# Nanobody mutants against ribonuclease VapC

The target is the ribonuclease VapC from Sphingobacteriaceae. Its modelled binding site combines a largely hydrophobic helical face, bordered by charged residues, with the N-terminus and a nearby loop and strand.

Target sequence: MNIILVDTSVWVNFFKGNSTRSSLHLKQSLSNTLVATCPTIVQEVLQGVRLDQDFAKIKSMFDETMQLREDQYQLSIESAILYRKLRSVGVTIRKPNDCLIATYAIKNNLAVLHDDKDFDFIAANSELRIVKP

Starting nanobody (VHH) sequence: EVQLVESGGGLVQPGRSLTLSCAASGFTLSDGMSGWYRQAPGKQRELVAAIYDDETLYADSVKGRFTISRDNAKNSIYLQMNSLRPEDTALYYCAKFPSIDDDKVVGGLLKYWGQGTQVTVSS

Co-folded model of the target and the binder:
Amino acid sequence: MNIILVDTSVWVNFFKGNSTRSSLHLKQSLSNTLVATCPTIVQEVLQGVRLDQDFAKIKSMFDETMQLREDQYQLSIESAILYRKLRSVGVTIRKPNDCLIATYAIKNNLAVLHDDKDFDFIAANSELRIVKP
Amino acid sequence: EVQLVESGGGLVQPGRSLTLSCAASGFTLSDGMSGWYRQAPGKQRELVAAIYDDETLYADSVKGRFTISRDNAKNSIYLQMNSLRPEDTALYYCAKFPSIDDDKVVGGLLKYWGQGTQVTVSS
């Protein structure tokens, strides 16, 4: 029985009806996998929702996920260290929040399900694990 | 009609045991994950234990003290709670994760919830 952290990129594809390997994996996992979220992912998904009725439905869904909780000051420092480490080996992450999300996953020993290649680069150069659908 | 009904809560002294029961009607618990959540006053609802097939998962705070089980013939799950502590005081909910294969209500990630049964651990 697995717990996975589902990145914003997968949620966006899932809600838009875009069938990717990861969004299909999420759909298939609903009955036998615990889905985790973190504050960064919740904000990124919800801020992009235009209709109030959709916002309420998606918020209710997130309220039911396993919500990862960390000391935010320490998490920010560790995320910055990760970003600097990646730059030092020639990997420039376009969205600094991906390092924050990766840090949530590393600290909680969870794999990330994603539709964003930056997570592959992070995983190749860190302790981050990814879900391979 | 789809229902989850919890029972077995109550007031107990620290160190004692309780067994919670959750009976489902209108659907089959074994077609997906189910489990127990709890919510203490002023805190977020948290997963206590989950079960699917032969696999179980426990929150770190209850490992070794609590045991989840399922009886498919009775369409029920149970939570055996041993060595209870004041910190275990909460409203305990039974939950069923949606089935994606056979259930028309599976269109979102929302779970089915019971009404909850209160567990109070106090001297």

Numbering is sequential along each chain and follows no antibody scheme. All structures and outcomes here are predicted, and none is measured. Each mutant changes the binder and is compared with the reference, the best design up to that point.

## CDR2 and the charged residues of CDR3

Mutating Tyr52 to Leu in CDR2 gives a design that ranks better and becomes the reference. Both side chains rest against target Asn32, but binder Ala50 now also meets target Met1. The smaller leucine may let CDR2 settle closer to the target's N-terminus.

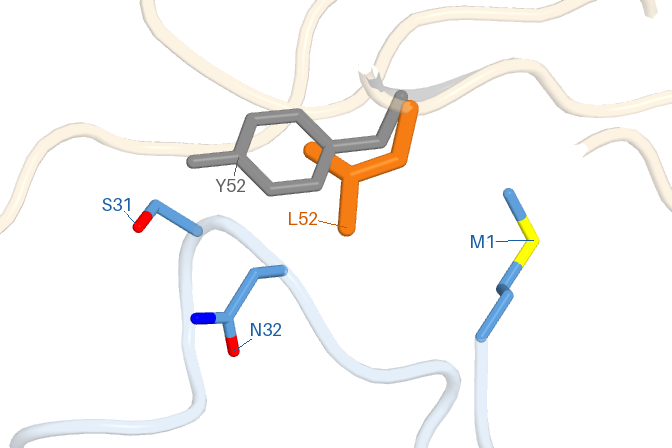
Tyr52 to Leu beside target Met1, Ser31 and Asn32, with the old side chain gray, the new one orange and target residues blue. Each close-up shows one of several predicted models, with close polar atoms joined by dashes; the text counts only contacts that most of the models share.

Lys104 to Asp in CDR3 leaves the ranking about level and is not kept. The lysine has no stable partner, and the aspartate only grazes target Lys57. Binder Asp102 gains a salt bridge to target Lys27, without evident benefit.

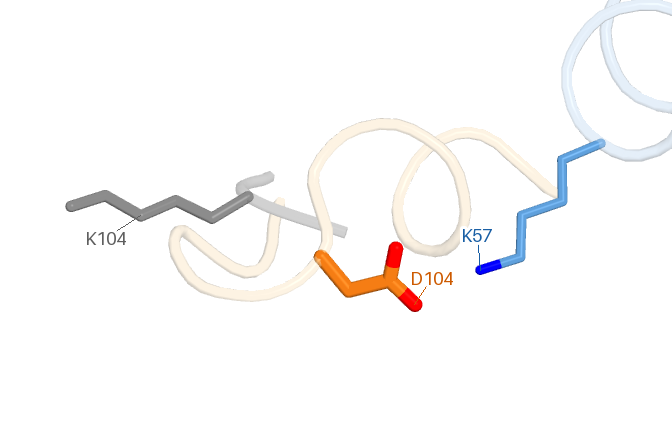
Lys104 to Asp beside target Lys57.

With Lys111 to Glu, also in CDR3, the mutant scores far below the reference. The lysine lies against target Glu64, with hydrogen bonds involving the backbone of each residue. The mutant cannot be placed reliably, plausibly because the two glutamates repel.

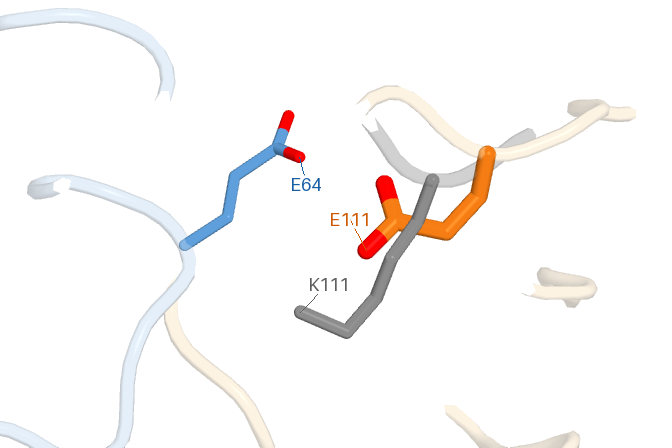
Lys111 to Glu beside target Glu64.

## Packing at the target's N-terminus and helical face

Ile51 to Phe and Thr56 to Ile in CDR2, combined with Ser99 to Thr in CDR3, rank far worse. Originally, the CDR2 pair only brushes target Met1, as Ser99 does target Ser31. These slight contacts do not explain why the mutant lacks a dependable binding geometry.

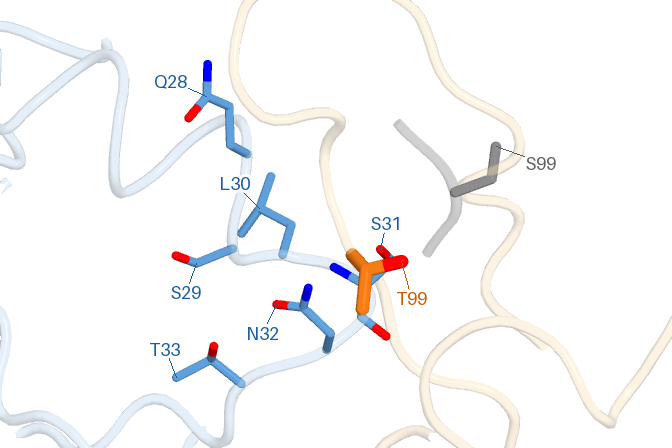
Ser99 to Thr, overlaid on the reference pose, beside target Gln28 through Thr33.

A mutant carrying Ala50 to His in CDR2, with Val106 to Leu and Leu109 to Phe in CDR3, scores far below the reference. Before mutation, Ala50 meets target Met1, Val106 lies against target Phe15 and Lys57, and Leu109 nestles among target Phe14, Phe15, Leu30 and Met61. No convincing complex emerges afterwards. Every replacement is larger, which suggests crowding, but none can be blamed individually.

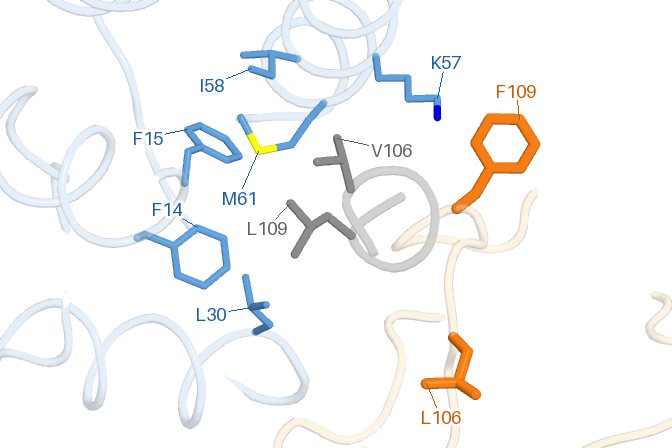
Leu109 to Phe and Val106 to Leu, overlaid on the reference pose, with target Phe14, Phe15, Leu30, Lys57, Ile58 and Met61.

Leu52 to Ile ranks worse. This CDR2 residue keeps its contact with target Asn32 and now reaches target Met1, while binder Ala50 loses Met1. Isoleucine branches closer to the backbone, a shape that may fit this corner less well.

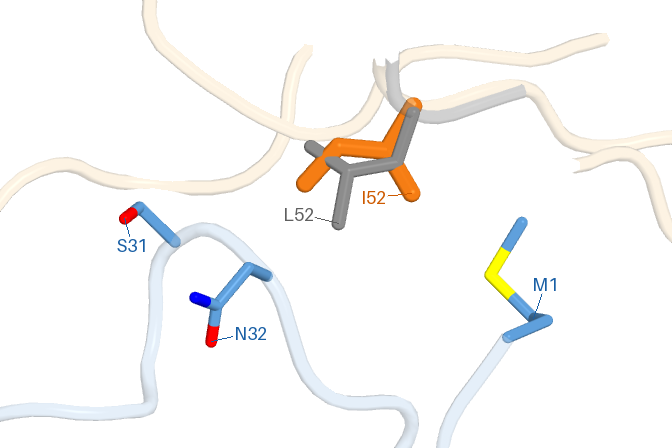
Leu52 to Ile beside target Met1, Ser31 and Asn32.

Changing Leu110 to Tyr in CDR3 drops the design far below the reference. The leucine fits against target Ser60, Met61 and Glu64, whereas the mutant's placement is uncertain. A rigid phenol ring is probably too bulky for this stretch of helix.

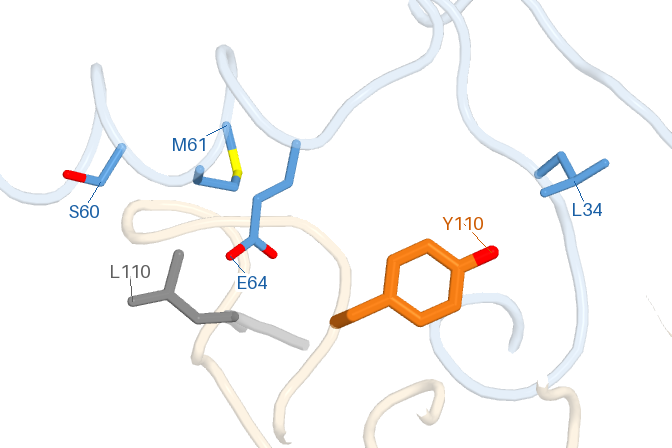
Leu110 to Tyr, overlaid on the reference pose, with target Leu34, Ser60, Met61 and Glu64.

Glu55 to Phe in CDR2 ranks far worse. The glutamate lies along target Met1 and hydrogen-bonds to its backbone. A phenylalanine side chain cannot make that bond, which may be why no reliable complex is predicted.

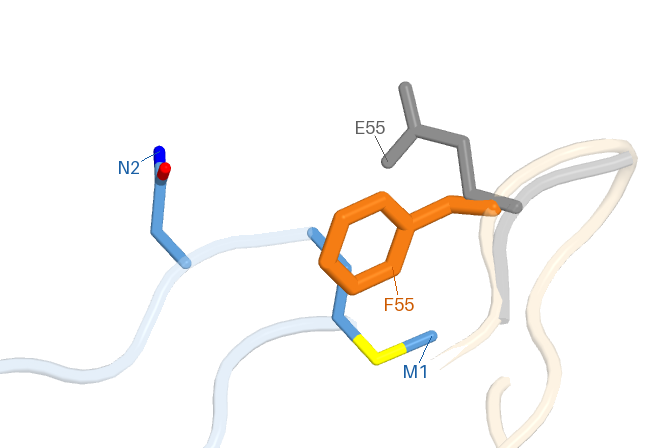
Glu55 to Phe, overlaid on the reference pose, beside target Met1 and Asn2.

## Around the target's Ser31 loop

Together, Leu52 to Gln and Glu55 to Val in CDR2 and Pro98 to Trp in CDR3 score far below the reference. There, Leu52 contacts target Asn32, Glu55 bonds to target Met1, and Pro98 skims target Leu30 and Ser31. The mutant has no well-defined position. Loss of the hydrogen bond or the bulk of tryptophan could contribute, but the effects cannot be separated.

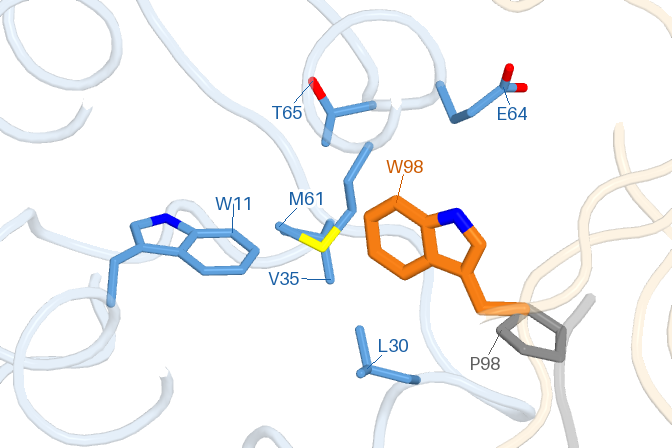
Pro98 to Trp with target Trp11, Leu30, Val35, Met61, Glu64 and Thr65.

Combining Gly32 to Asp and Met33 to Ile in CDR1 with Thr56 to Asp in CDR2 gives a far worse ranking. Met33 lies across target Met1, Asn32, Thr33 and Leu34, and its backbone hydrogen-bonds to that of target Ser31. Gly32 and Thr56 lightly touch target Ser31 and Met1, respectively. The mutant's placement is too uncertain to reveal new contacts.

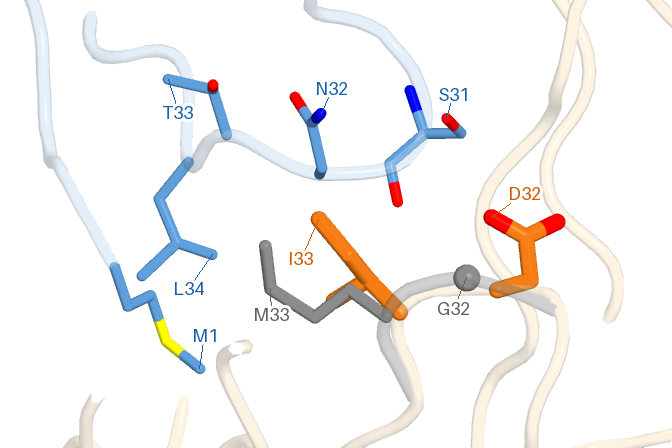
Met33 to Ile and Gly32 to Asp, overlaid on the reference pose, with target Met1 and Ser31 through Leu34.

On its own, Met33 to Ile scores above the reference and is carried forward. Isoleucine gives up target Leu34 but retains the other packing and the backbone bond, and its stiffer side chain may steady CDR1. The preceding loss therefore probably involves one or both aspartates.

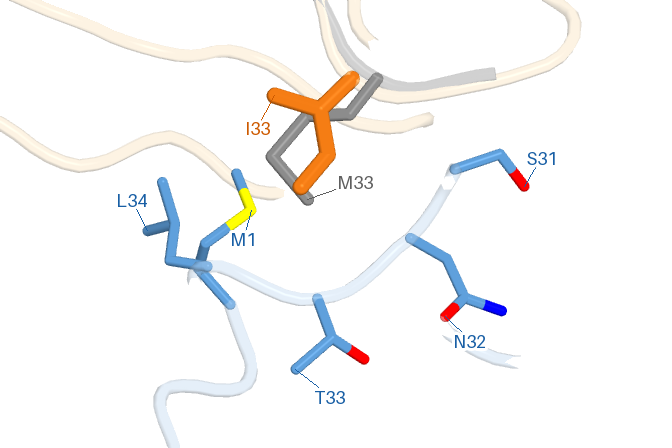
Met33 to Ile beside target Met1 and Ser31 through Leu34.

Gly32 to His in CDR1, with Pro98 to His and Val106 to Gln in CDR3, ranks far worse. Gly32 and Pro98 make only glancing contact around target Ser31, while Val106 rests on target Phe15 and Lys57. The mutant yields no trustworthy arrangement, perhaps because polar glutamine suits that patch poorly or because replacing glycine and proline reshapes the loops.

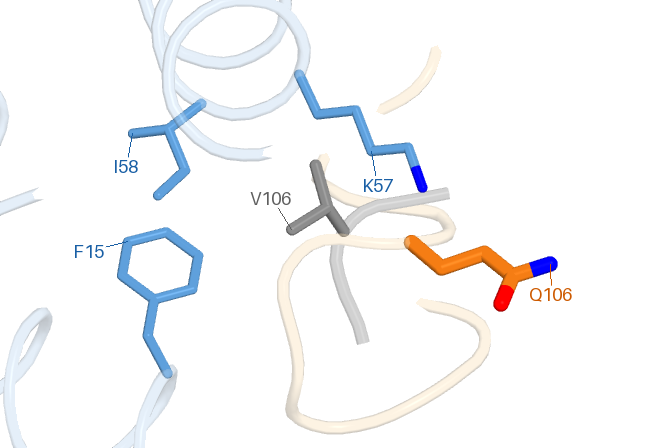
Val106 to Gln beside target Phe15, Lys57 and Ile58.

## The target's lysine rim, Leu34 strand and adjoining loop

Asp31 to Asn in CDR1, with Ile100 to Pro and Lys104 to Asp in CDR3, scores far above the reference, and all three mutations are kept. Residue 31 still only grazes target Ser31. Where Ile100 contacts target Gln28, proline rests on target Lys27 and Leu30. Binder Asp104 and Asp102 form salt bridges with target Lys57 and Lys27, respectively, although binder Lys111 loses its salt bridge to target Glu64.

Lys104 to Asp alone makes little difference in the earlier reference, even with the Asp102 bridge. Proline may therefore shape CDR3 so that both acids reach their lysines, but no mutant isolates its role.

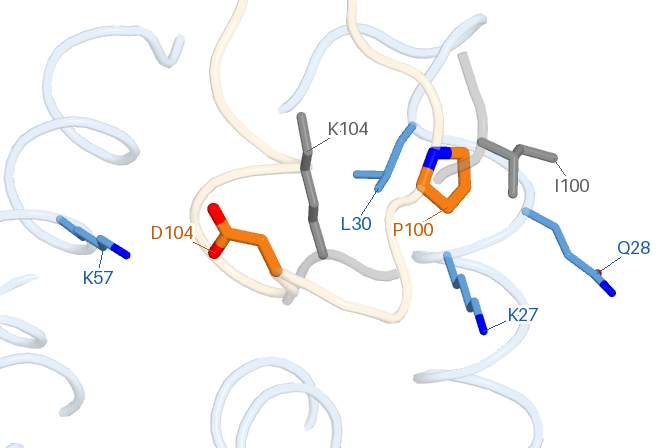
Ile100 to Pro and Lys104 to Asp with target Lys27, Gln28, Leu30 and Lys57.

Leu57 to Lys in CDR2 ranks worse than this new reference. The side chain's contact moves from target Met1 to Ile3, and binder Leu109 loses target Trp11. Binder Ile33 gains target Leu34 and the Lys111 salt bridge returns, but these do not compensate. A charge may be unwelcome among the hydrophobic N-terminal side chains.

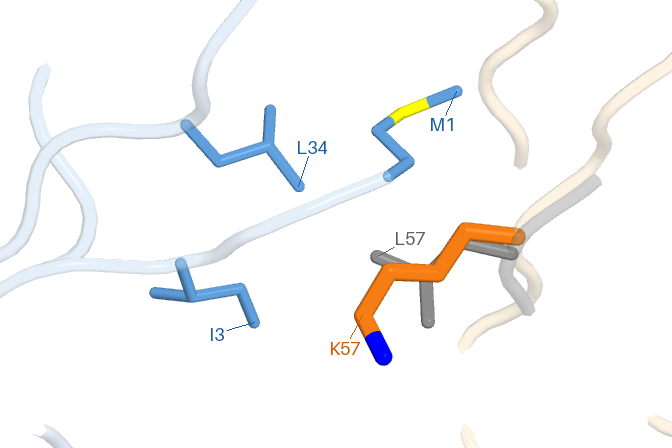
Leu57 to Lys beside target Met1, Ile3 and Leu34.

The CDR3 mutation Phe97 to Lys scores far below the reference. The ring presses against target Ser31 and Leu34, whereas lysine merely skims that region. The binder shifts, and despite some new packing it loses the contacts of Pro100 and Asp102 with target Lys27 and the hydrogen bond from framework Gln44 to target Arg69. The ring seems to help set the binder's orientation.

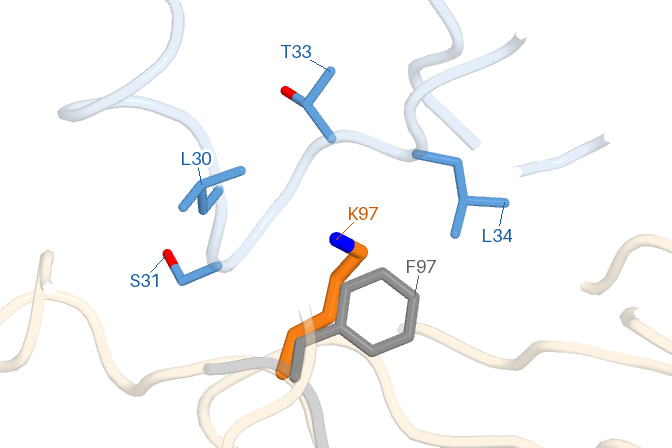
Phe97 to Lys beside target Leu30, Ser31, Thr33 and Leu34.

At the neighbouring position, Pro98 to Glu ranks far worse. Either residue only brushes target Leu30 and Ser31, so the effect is probably indirect, through loss of proline's constraint on CDR3. Binder Ile33 and Tyr37 gain contacts, but Gln44, Ala50 and Phe97 lose theirs with target Arg69, Met1 and Ser31, respectively.

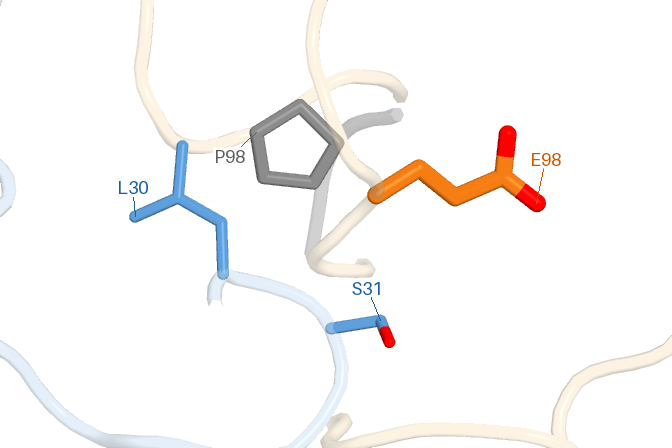
Pro98 to Glu beside target Leu30 and Ser31.

Gly32 to Glu in CDR1 scores about level with the reference and is not kept. Glutamate lies against target Ser31, which glycine scarcely reaches. Binder Ile33 gains target Leu34, and Leu52 takes over from Ala50 against target Met1. Position 32 thus appears able to accommodate a side chain without profiting from it.

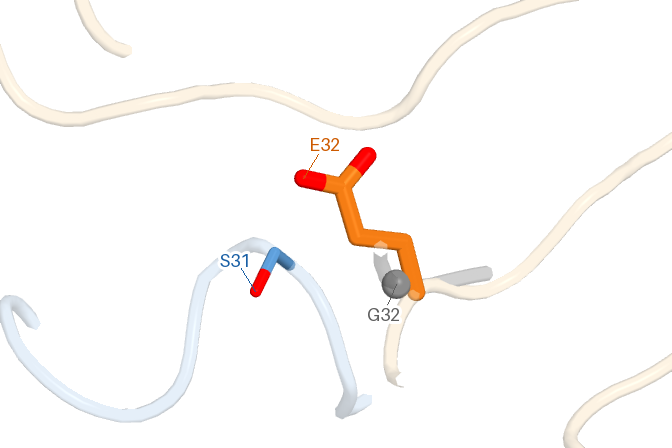
Gly32 to Glu beside target Ser31.

## The interface as a whole

The best design carries Asp31 to Asn, Met33 to Ile, Tyr52 to Leu, Ile100 to Pro and Lys104 to Asp. It ranks far better than the start, and its interface is predicted with confidence.

Final sequence: EVQLVESGGGLVQPGRSLTLSCAASGFTLSNGISGWYRQAPGKQRELVAAILDDETLYADSVKGRFTISRDNAKNSIYLQMNSLRPEDTALYYCAKFPSPDDDDVVGGLLKYWGQGTQVTVSS

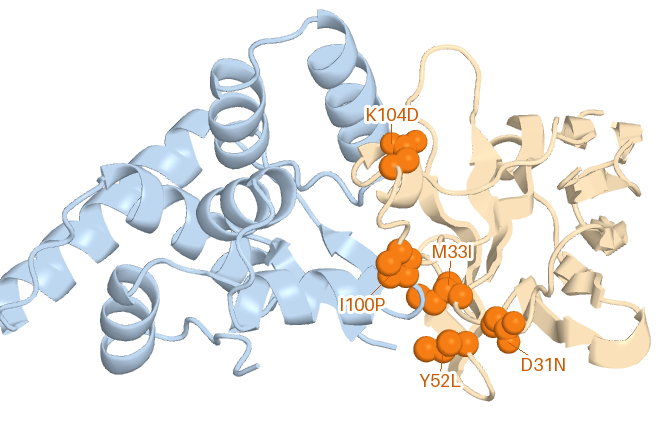
The final complex, with the target pale blue, the binder pale orange and side chains that differ from the start as orange spheres.

The predictions favor a binder that covers the target's helical face with aliphatic CDR3 side chains at Val105, Val106, Leu109 and Leu110, supported by aromatic Phe97 and by Pro98. Around that core they favor complementary polar groups: Asp102 and Asp104, in combination with Pro100, opposite target Lys27 and Lys57, and Lys111 and framework Trp113 hydrogen-bonding to target Glu64. At the target's N-terminus and Ser31 loop, they favor hydrophobic Ile33, Leu52 and Leu57, with Glu55 as a hydrogen-bond partner.

They disfavor an acid at binder position 111, lysine at 57 or 97, glutamate at 98, and aromatic rings at 55 or 110. Enlarging positions 50, 106 and 109 also looks risky, although that evidence comes only from combined mutations.